# Fitting a helical minibinder to an antibiotic biosynthesis monooxygenase

The site on this antibiotic biosynthesis monooxygenase posed a mixed chemical problem. Its helices, strands and loops placed nonpolar side chains close to acidic and basic ones. A binder had to cover the oily surface without leaving nearby charges or backbone groups buried and unpaired.

Target sequence: MRKSTLRCRSGHGYGRCRETERAITEHSVRRSEVSQVTNIAFIRARSGRSEELGRRLLDLVVPSRQEPGCINYDVHRSDIDADLWCVYENWRSADDLAAHFDLPHMRAFVADVPELVDGDLDLRRFLMMSEPAPWRL

Starting binder, 73 residues: SAVAFVVRLLRRLYRQQFGENPSDRRLRRARRRFERELRRVERRFRRHGHHDHHHRREAIEELYRIYRLFIFP

Predicted structure:
């Protein structure tokens, strides 16, 4: 496997274990607070609203990718169910993902959800277990 | 309702960030602290939101912003 290009993303993707963890708690389950996280959102459009939902989702791409903690932000539409959308996202940390949901572009989208989306946002969090794909042109 | 939607979304986001649901005590405390403001927004939404798309969206955005401030550390 060959790495041809290394791009600087803001911040560090992985930090070391906090030294205060030993001083404060000795038996709690702790995850690395700086490890990269994946968020996958499955979003179902209300009947007749899929095109507008898609436009609103695409409006999030540029401002989300400009966030310092964003590694990627990719909007997908199911090729077999035109009402089903998916956003595949990787973030430098869980805290960066949380900050994303408090930014103006996300607050504006949340305000649109009851009109455009059938049910709730289905947000599922993962850890990427493979190396990220190399950057390509 | 708008309030119920906002609460469900924020519980999911809390779980994403902290790996656990907010405690019932935290949820009750957040609701009590915002109860008057939530009623103000709901009344405004009822008067205007039925007839004005912009007021409806604005109310939801404000509910989201306000409630998030108190459910998250």
């Amino acid at each position: 496997m060959r790495k041809s290009t290394l791009r600087c993303r803001s911040g560090h993707g992985y930090g070391r274990c906090r030294e205060t963890e030993r001083a404060i708690t000795e038996h709690s389950v702790r995850r690395s607070e700086v490890s990269q996280v994946t968020n996958i959102a499955f979003i179902r459009a209300r009947s007749g609203r899929s095109e507008e939902l898609g436009r609103r989702l695409l409006d999030l791409v540029v401002p989300s990718r400009q966030e310092p903690g964003c590694i990627n932000y990719d909007v997908h539409r199911s090729d077999i169910d035109a009402d089903l959308w998916c956003v595949y996202e990787n973030w430098r940390s869980a805290d960066d993902l949380a900050a994303h949901f408090d930014l103006p572009h996300m607050r504006a989208f949340v305000a649109d959800v009851p009109e455009l989306v059938d049910g709730d946002l289905d947000l599922r969090r993962f850890l990427m277990m493979s190396e990220p794909a190399p950057w390509r042109l | 309702s708008a309030v119920a939607f906002v609460v469900r979304l924020l519980r999911r986001l809390y779980r994403q960030q902290f790996g656990e649901n907010p405690s019932d005590r935290r949820l009750r405390r957040a609701r009590r602290r915002f109860e008057r403001e939530l009623r103000r927004v709901e009344r405004r939404f009822r008067r205007h939101g039925h007839h004005d798309h912009h007021h409806r969206r604005e109310a939801i955005e404000e509910l989201y912003r306000i409630y998030r401030l108190f459910i998250f550390p």

All structures here were modeled, so every effect on binding should be read as a prediction and not a measurement. The binder approached the target with helices 1 and 3. Each design was made from, and compared with, the baseline, meaning the best design up to that point.

## R57Q

R57Q, in helix 3, was predicted to weaken binding. The binder's Arg57 had formed a salt bridge with target Asp112 and a hydrogen bond to the backbone of Ala108. Glutamine, shorter and neutral, only rested against target Ala111, so the lost polar interactions probably explained the decline.

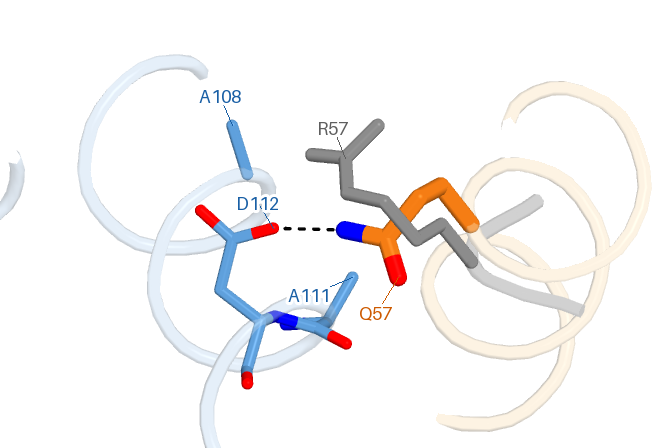
R57Q near target Ala108, Ala111 and Asp112, with the old side chain gray, the new one orange and target residues blue. Here and below, any dashes link polar atoms that lie close in one sampled model; a bond that most other predictions lack is treated as absent in the text.

## R8E and Q17N

With R8E and Q17N in helix 1, predicted affinity was far lower, and the model could not place the binder reliably. Binder Arg8 had paired with target Asp120, while Gln17 had hydrogen-bonded to target Asp95 and touched Ala98. Charge reversal could have caused repulsion, and asparagine might have fallen short of its partners, but the effects could not be separated.

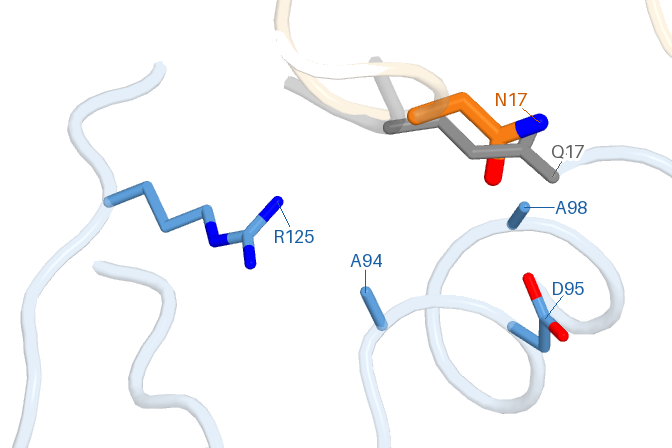
Q17N overlaid on the baseline pose, near target Ala94, Asp95, Ala98 and Arg125.

## L13G

The L13G design underperformed badly in silico, yielding no dependable binding pose. The binder's Leu13 had lain against target Phe101. Glycine offered that ring no side chain, and its flexibility may also have destabilized helix 1.

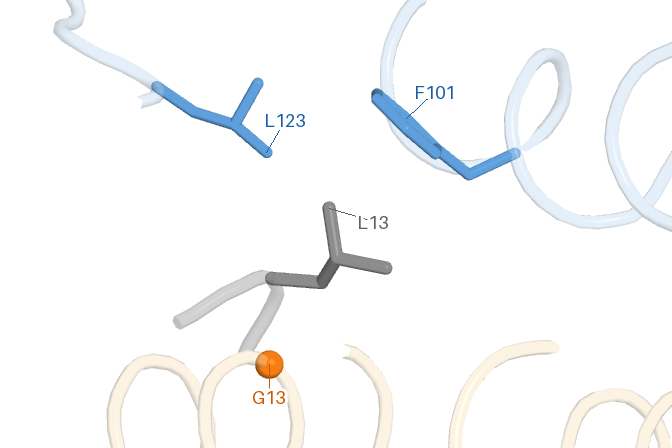
L13G overlaid on the baseline pose, beside target Phe101 and Leu123.

## R68K

R68K was expected to give a weaker binder. Lysine in helix 3 preserved the salt bridge to target Asp102 but lost arginine's hydrogen bond to the Ala98 backbone. Binder Glu61 and Arg65 also lost touch with target Arg107. Keeping the charge was apparently not enough to maintain this arrangement of the helix.

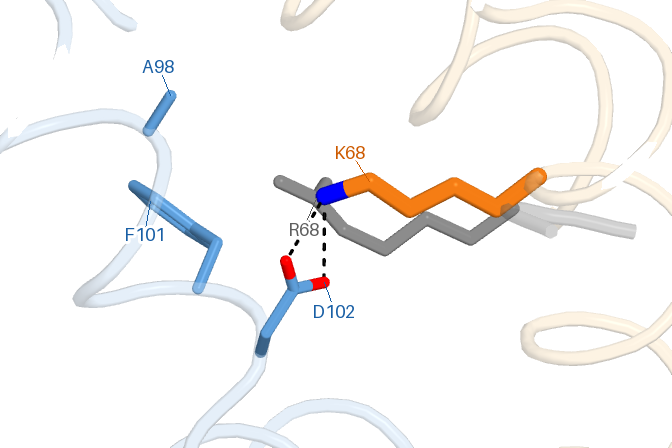
R68K beside target Ala98, Phe101 and Asp102.

## R57Q and I60Q

Combining R57Q with I60Q lowered predicted affinity sharply and left the pose uncertain. Besides removing the salt bridge to target Asp112, it put a polar amide where binder Ile60 had covered target Ala111 and Pro114. Because R57Q alone had been less damaging, the nonpolar contact at position 60 appeared to matter.

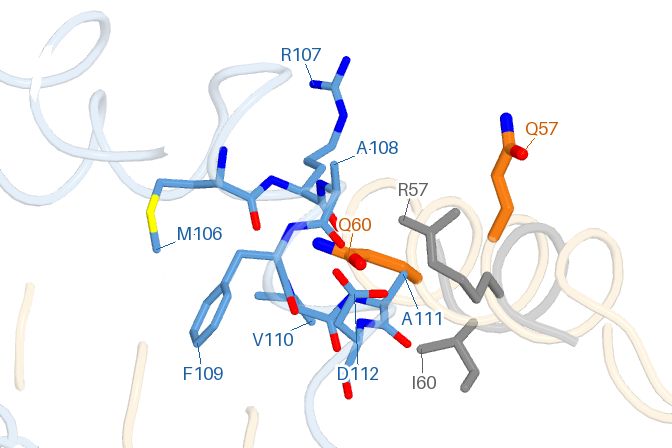
R57Q and I60Q overlaid on the baseline pose, near target Ala108, Ala111 and Asp112.

## R57T and E61L

R57T with E61L was predicted to weaken binding greatly, and no credible complex emerged. Threonine could not replace the binder arginine's charge opposite target Asp112, while leucine removed an acid that had rested on target Arg107. Either loss in helix 3 could have contributed.

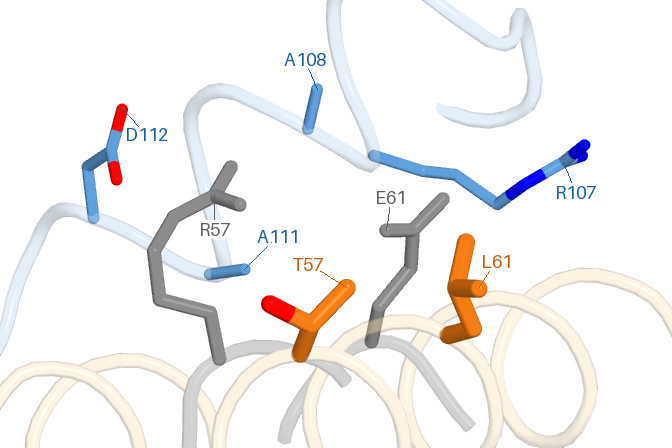
R57T and E61L overlaid on the baseline pose, near target Arg107, Ala108 and Asp112.

## I60W

I60W was expected to make a much weaker binder, with no well-defined position on the target. Tryptophan kept binder position 60 hydrophobic, but its indole was probably too bulky for the space against target Ala111 and Pro114. Taken with the glutamine design, this suggested that both size and polarity mattered.

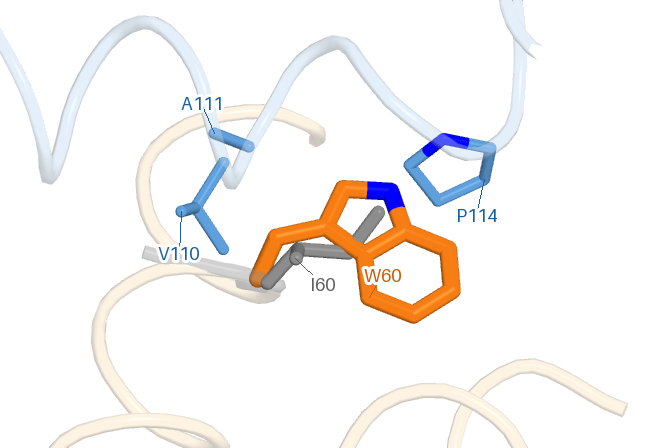
I60W beside target Val110, Ala111 and Pro114.

## L13A

The L13A design outperformed the baseline in silico. Alanine still touched target Phe101, and the binder shifted: its Phe5 gained contacts with target Asp120 and Leu121, and its Gln16 with Arg125. Helix 3 gave up hydrogen bonds to target Glu115 and the Ala108 backbone.

The smaller residue plausibly let helix 1 settle more snugly while retaining, unlike glycine, a methyl group and a strong preference for helices. L13A was carried forward.

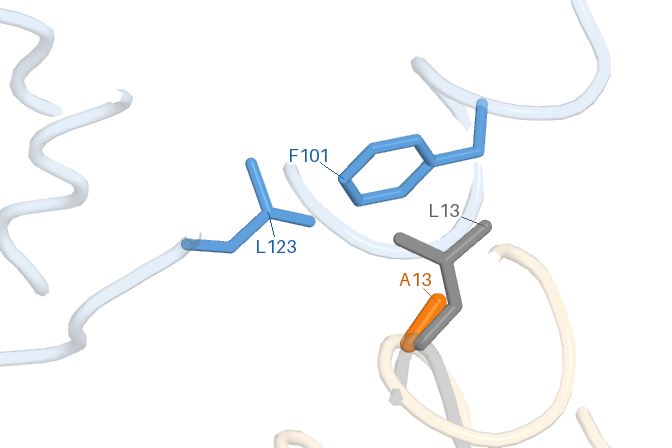
L13A beside target Phe101 and Leu123.

## E61D

Predicted affinity fell steeply with E61D, and the binder's placement became unreliable. Its Glu61 had only grazed target Arg107, so the contacts did not explain a loss this large. Aspartate's poorer fit to helical structure was one possible cause.

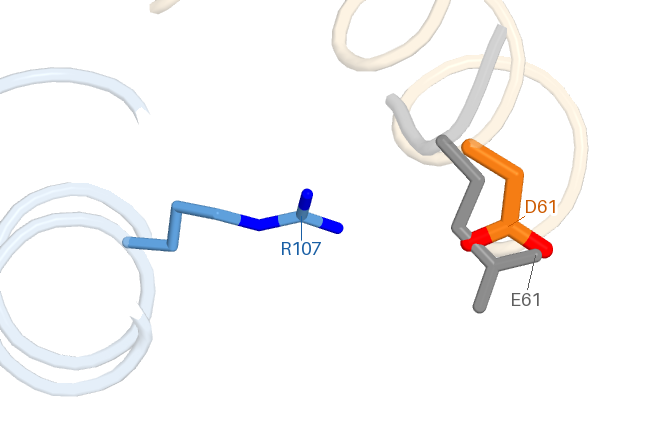
E61D overlaid on the baseline pose, near target Arg107.

## Q16E and Q17A

Together, Q16E and Q17A underperformed severely in silico, giving no trustworthy pose. Binder Gln16 had hydrogen-bonded to target Asn39 and lain along Arg125, while Gln17 had touched target Ala94 and bonded to Asp95. Glutamate introduced a charge that might have been costly to bury, and alanine removed most of the neighboring side chain. Neither mutation could be blamed alone.

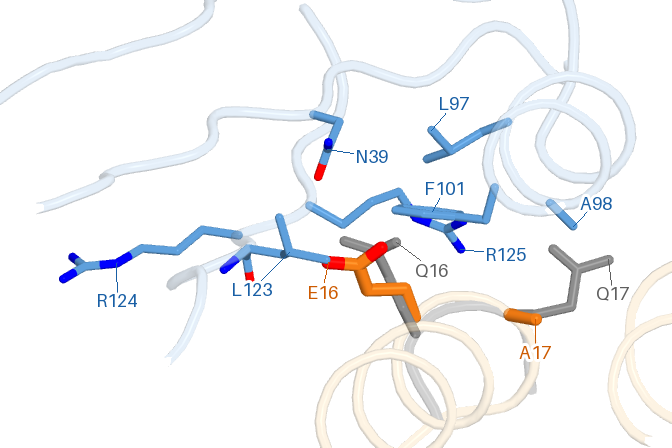
Q16E and Q17A overlaid on the baseline pose, near target Asn39, Ala98, Leu123 and Arg125.

## Q16V and Q17L

Q16V with Q17L was predicted to strengthen binding. The side-chain hydrogen bonds to target Asn39 and Asp95 disappeared, but binder Val16 lay against target Leu123 and Arg125, and Leu17 against Ala94, Leu97 and Ala98. Both residues hydrogen-bonded to Arg125 through the backbone. As the pose shifted, binder Leu9 reached target Leu121, and helix 2 met target Tyr14.

Nonpolar packing seemed to repay the lost polar bonds, although the credit belonged to the pair. Both mutations entered the baseline.

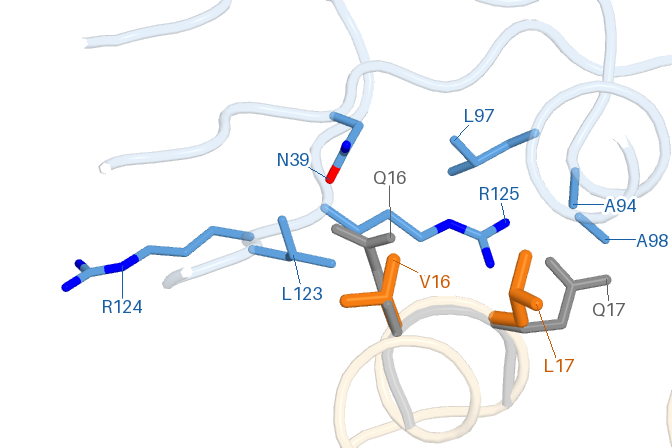
Q16V and Q17L near target Ala94, Leu97, Leu123 and Arg125, with the earlier binder overlaid on the new pose.

## R8M and E37Y

The design carrying R8M and E37Y was expected to be a far weaker binder and could not be positioned with confidence. Each mutation removed a salt bridge: one from binder Arg8 to target Asp120, the other from binder Glu37, in helix 2, to target Arg16. Their separate costs remained unknown.

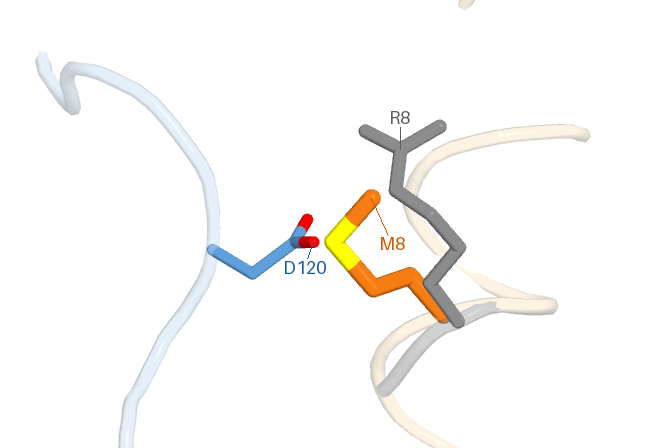
R8M overlaid on the baseline pose, beside target Asp120.

## V6E and Y64L

V6E and Y64L brought a large drop in predicted affinity, with no convincing pose. Binder Val6 had just brushed target Val110, and Tyr64 had leaned on target Arg107. An acid near a nonpolar surface could have been unfavorable, as could the loss of an aromatic face beside arginine.

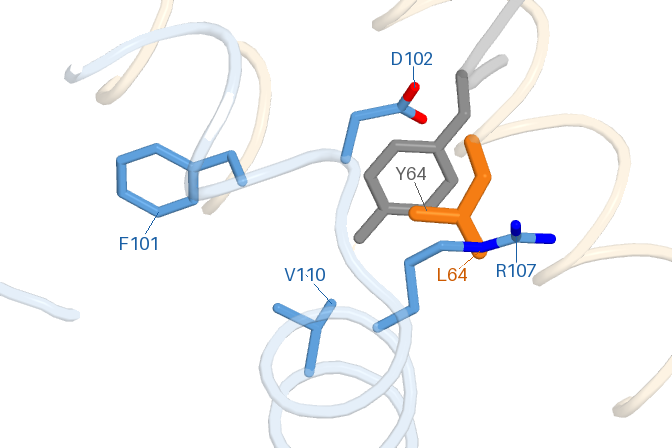
Y64L near target Phe101, Asp102, Arg107 and Val110.

## Y64H and P73T

Y64H with P73T underperformed the baseline in silico. Binder His64 kept the contact with target Arg107 and added a hydrogen bond to Asp102, while position 73 made no lasting contact in either form. However, the pose shifted and helix 2 lost its contacts with target Gly13 and Tyr14. An added hydrogen bond thus did not guarantee a better design.

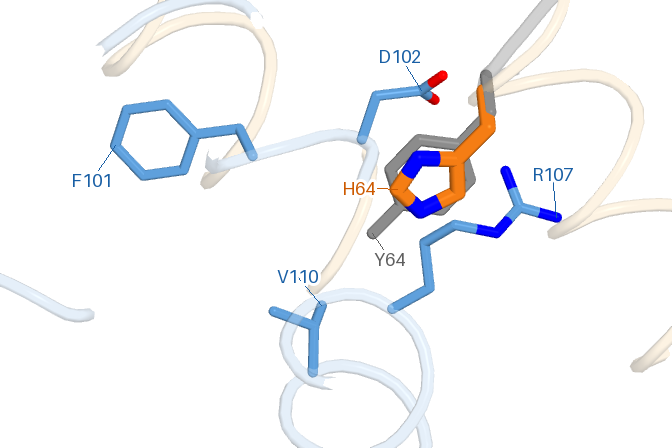
Y64H near target Phe101, Asp102, Arg107 and Val110.

## L9F and I71V

Predicted affinity was higher with L9F and I71V. Binder Leu9 had touched target Val110 and Leu121, and phenylalanine extended that reach to Phe101 and Leu123. Position 71 only skimmed target Ala98 before and after. In the shifted pose, binder Phe5 gained target Val117 and Leu17 traded Ala94 for Phe101, while helix 2 left target Tyr14.

Fuller coverage of the hydrophobic patch by the ring was a plausible explanation, though neither mutation was tested alone. Both were kept.

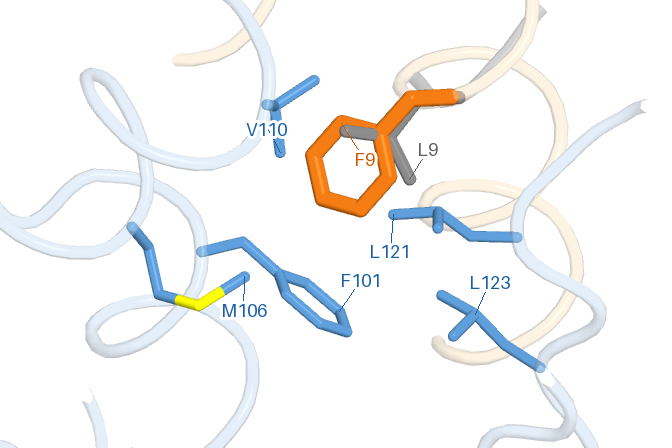
L9F among target Phe101, Met106, Val110, Leu121 and Leu123.

## R12K

R12K left predicted affinity essentially unchanged, and the baseline stood. The pose moved, and lysine in helix 1 still lay against target Leu123 but lacked arginine's hydrogen bond to that residue's backbone. The bond therefore seemed dispensable while the packing remained.

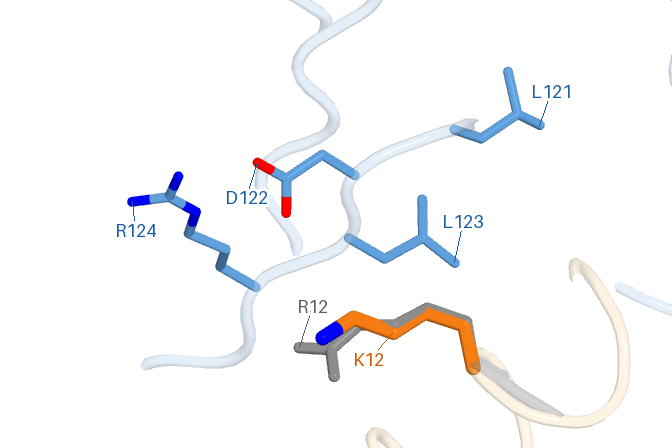
R12K beside target Leu121, Asp122, Leu123 and Arg124.

## R12Q and Y14W

R12Q with Y14W performed about as well as the baseline in silico and was not adopted. Binder Gln12 rested on target Leu123 and hydrogen-bonded to the backbones of Leu121 and Leu123. Binder position 14 had no persistent target contact with either ring. Positive charge at position 12 appeared unnecessary.

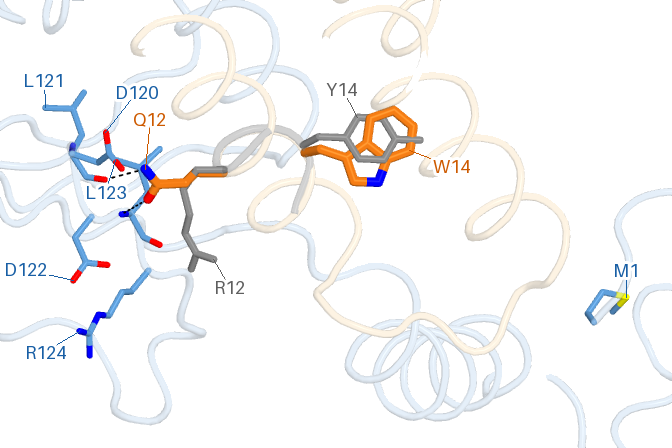
R12Q and Y14W, with target Met1 and the stretch from Asp120 to Arg124.

## R8I and V16K

The combination of R8I and V16K was predicted to weaken binding substantially. Binder Ile8 could not form the salt bridge and scarcely reached target Asp120. Lys16 gained a hydrogen bond to the target's Leu123 backbone but stopped packing against Arg125, perhaps through charge repulsion. The binder shifted, its Arg12 losing target Leu123 and its Phe5 losing Val117. Either mutation could have driven these changes.

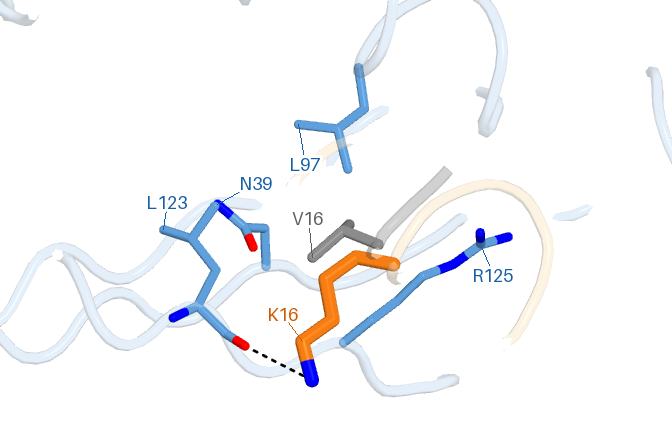
V16K near target Asn39, Leu97, Leu123 and Arg125.

## Y67F and R68A

Y67F and R68A made little difference to predicted affinity and were not retained. Binder position 67 lost its hydrogen bond to the target's Ala98 backbone and moved from Asp102 to Phe101, while binder Phe72 picked up Asp102. Ala68 lost the Asp102 salt bridge but also removed a positive charge near target Arg107.

Gains and losses may have canceled. The earlier R68K penalty therefore did not establish a general need for arginine here.

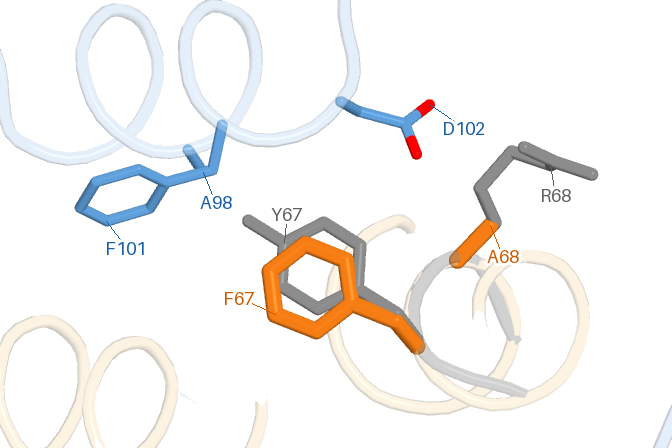
Y67F and R68A near target Ala98, Phe101 and Asp102, with the earlier binder overlaid on the new pose.

## The resulting design

The best design carried L9F, L13A, Q16V, Q17L and I71V. It far outperformed the starting binder in silico, and its interface was modeled with confidence.

Final sequence: SAVAFVVRFLRRAYRVLFGENPSDRRLRRARRRFERELRRVERRFRRHGHHDHHHRREAIEELYRIYRLFVFP

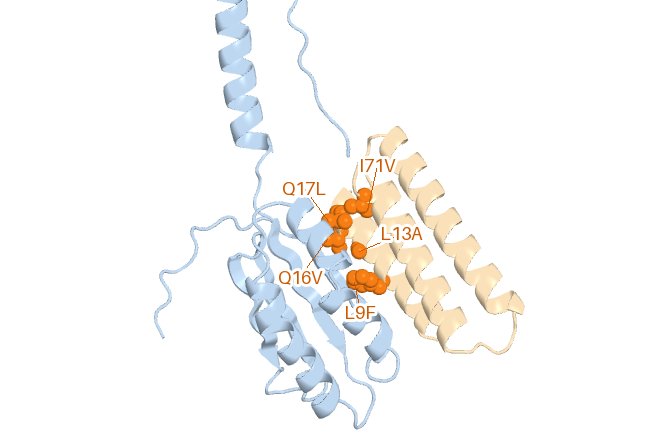
The final complex, with the target pale blue, the binder pale orange and side chains that differ from the start shown as orange spheres.

## What this target wanted from a binder

The predictions favored a nonpolar face on helix 1, with side chains sized to fit. Binder Phe5 and Phe9 together covered target Phe101, Val110, Val113, Pro114, Val117, Leu121 and Leu123. Position 13 did best with alanine against target Phe101, whereas glycine was poorly tolerated. The binder's Val16 and Leu17 extended the packing to target Leu97, Ala98 and Arg125, and designs with a charge at position 16 fared badly.

At the edge, the models favored keeping binder Arg8 opposite target Asp120, although it was only ever replaced alongside another mutation. Position 12 accepted arginine, lysine or glutamine, each resting on target Leu123.

In helix 3, the predictions supported Tyr64 against target Arg107, again on evidence from paired mutations. Binder Tyr67 and Arg68 engaged target Ala98 and Asp102 but could be replaced together. Results on earlier baselines argued against removing Arg57, making Ile60 bulky or polar, or shortening Glu61, even though these residues were not among the main contacts in the final model.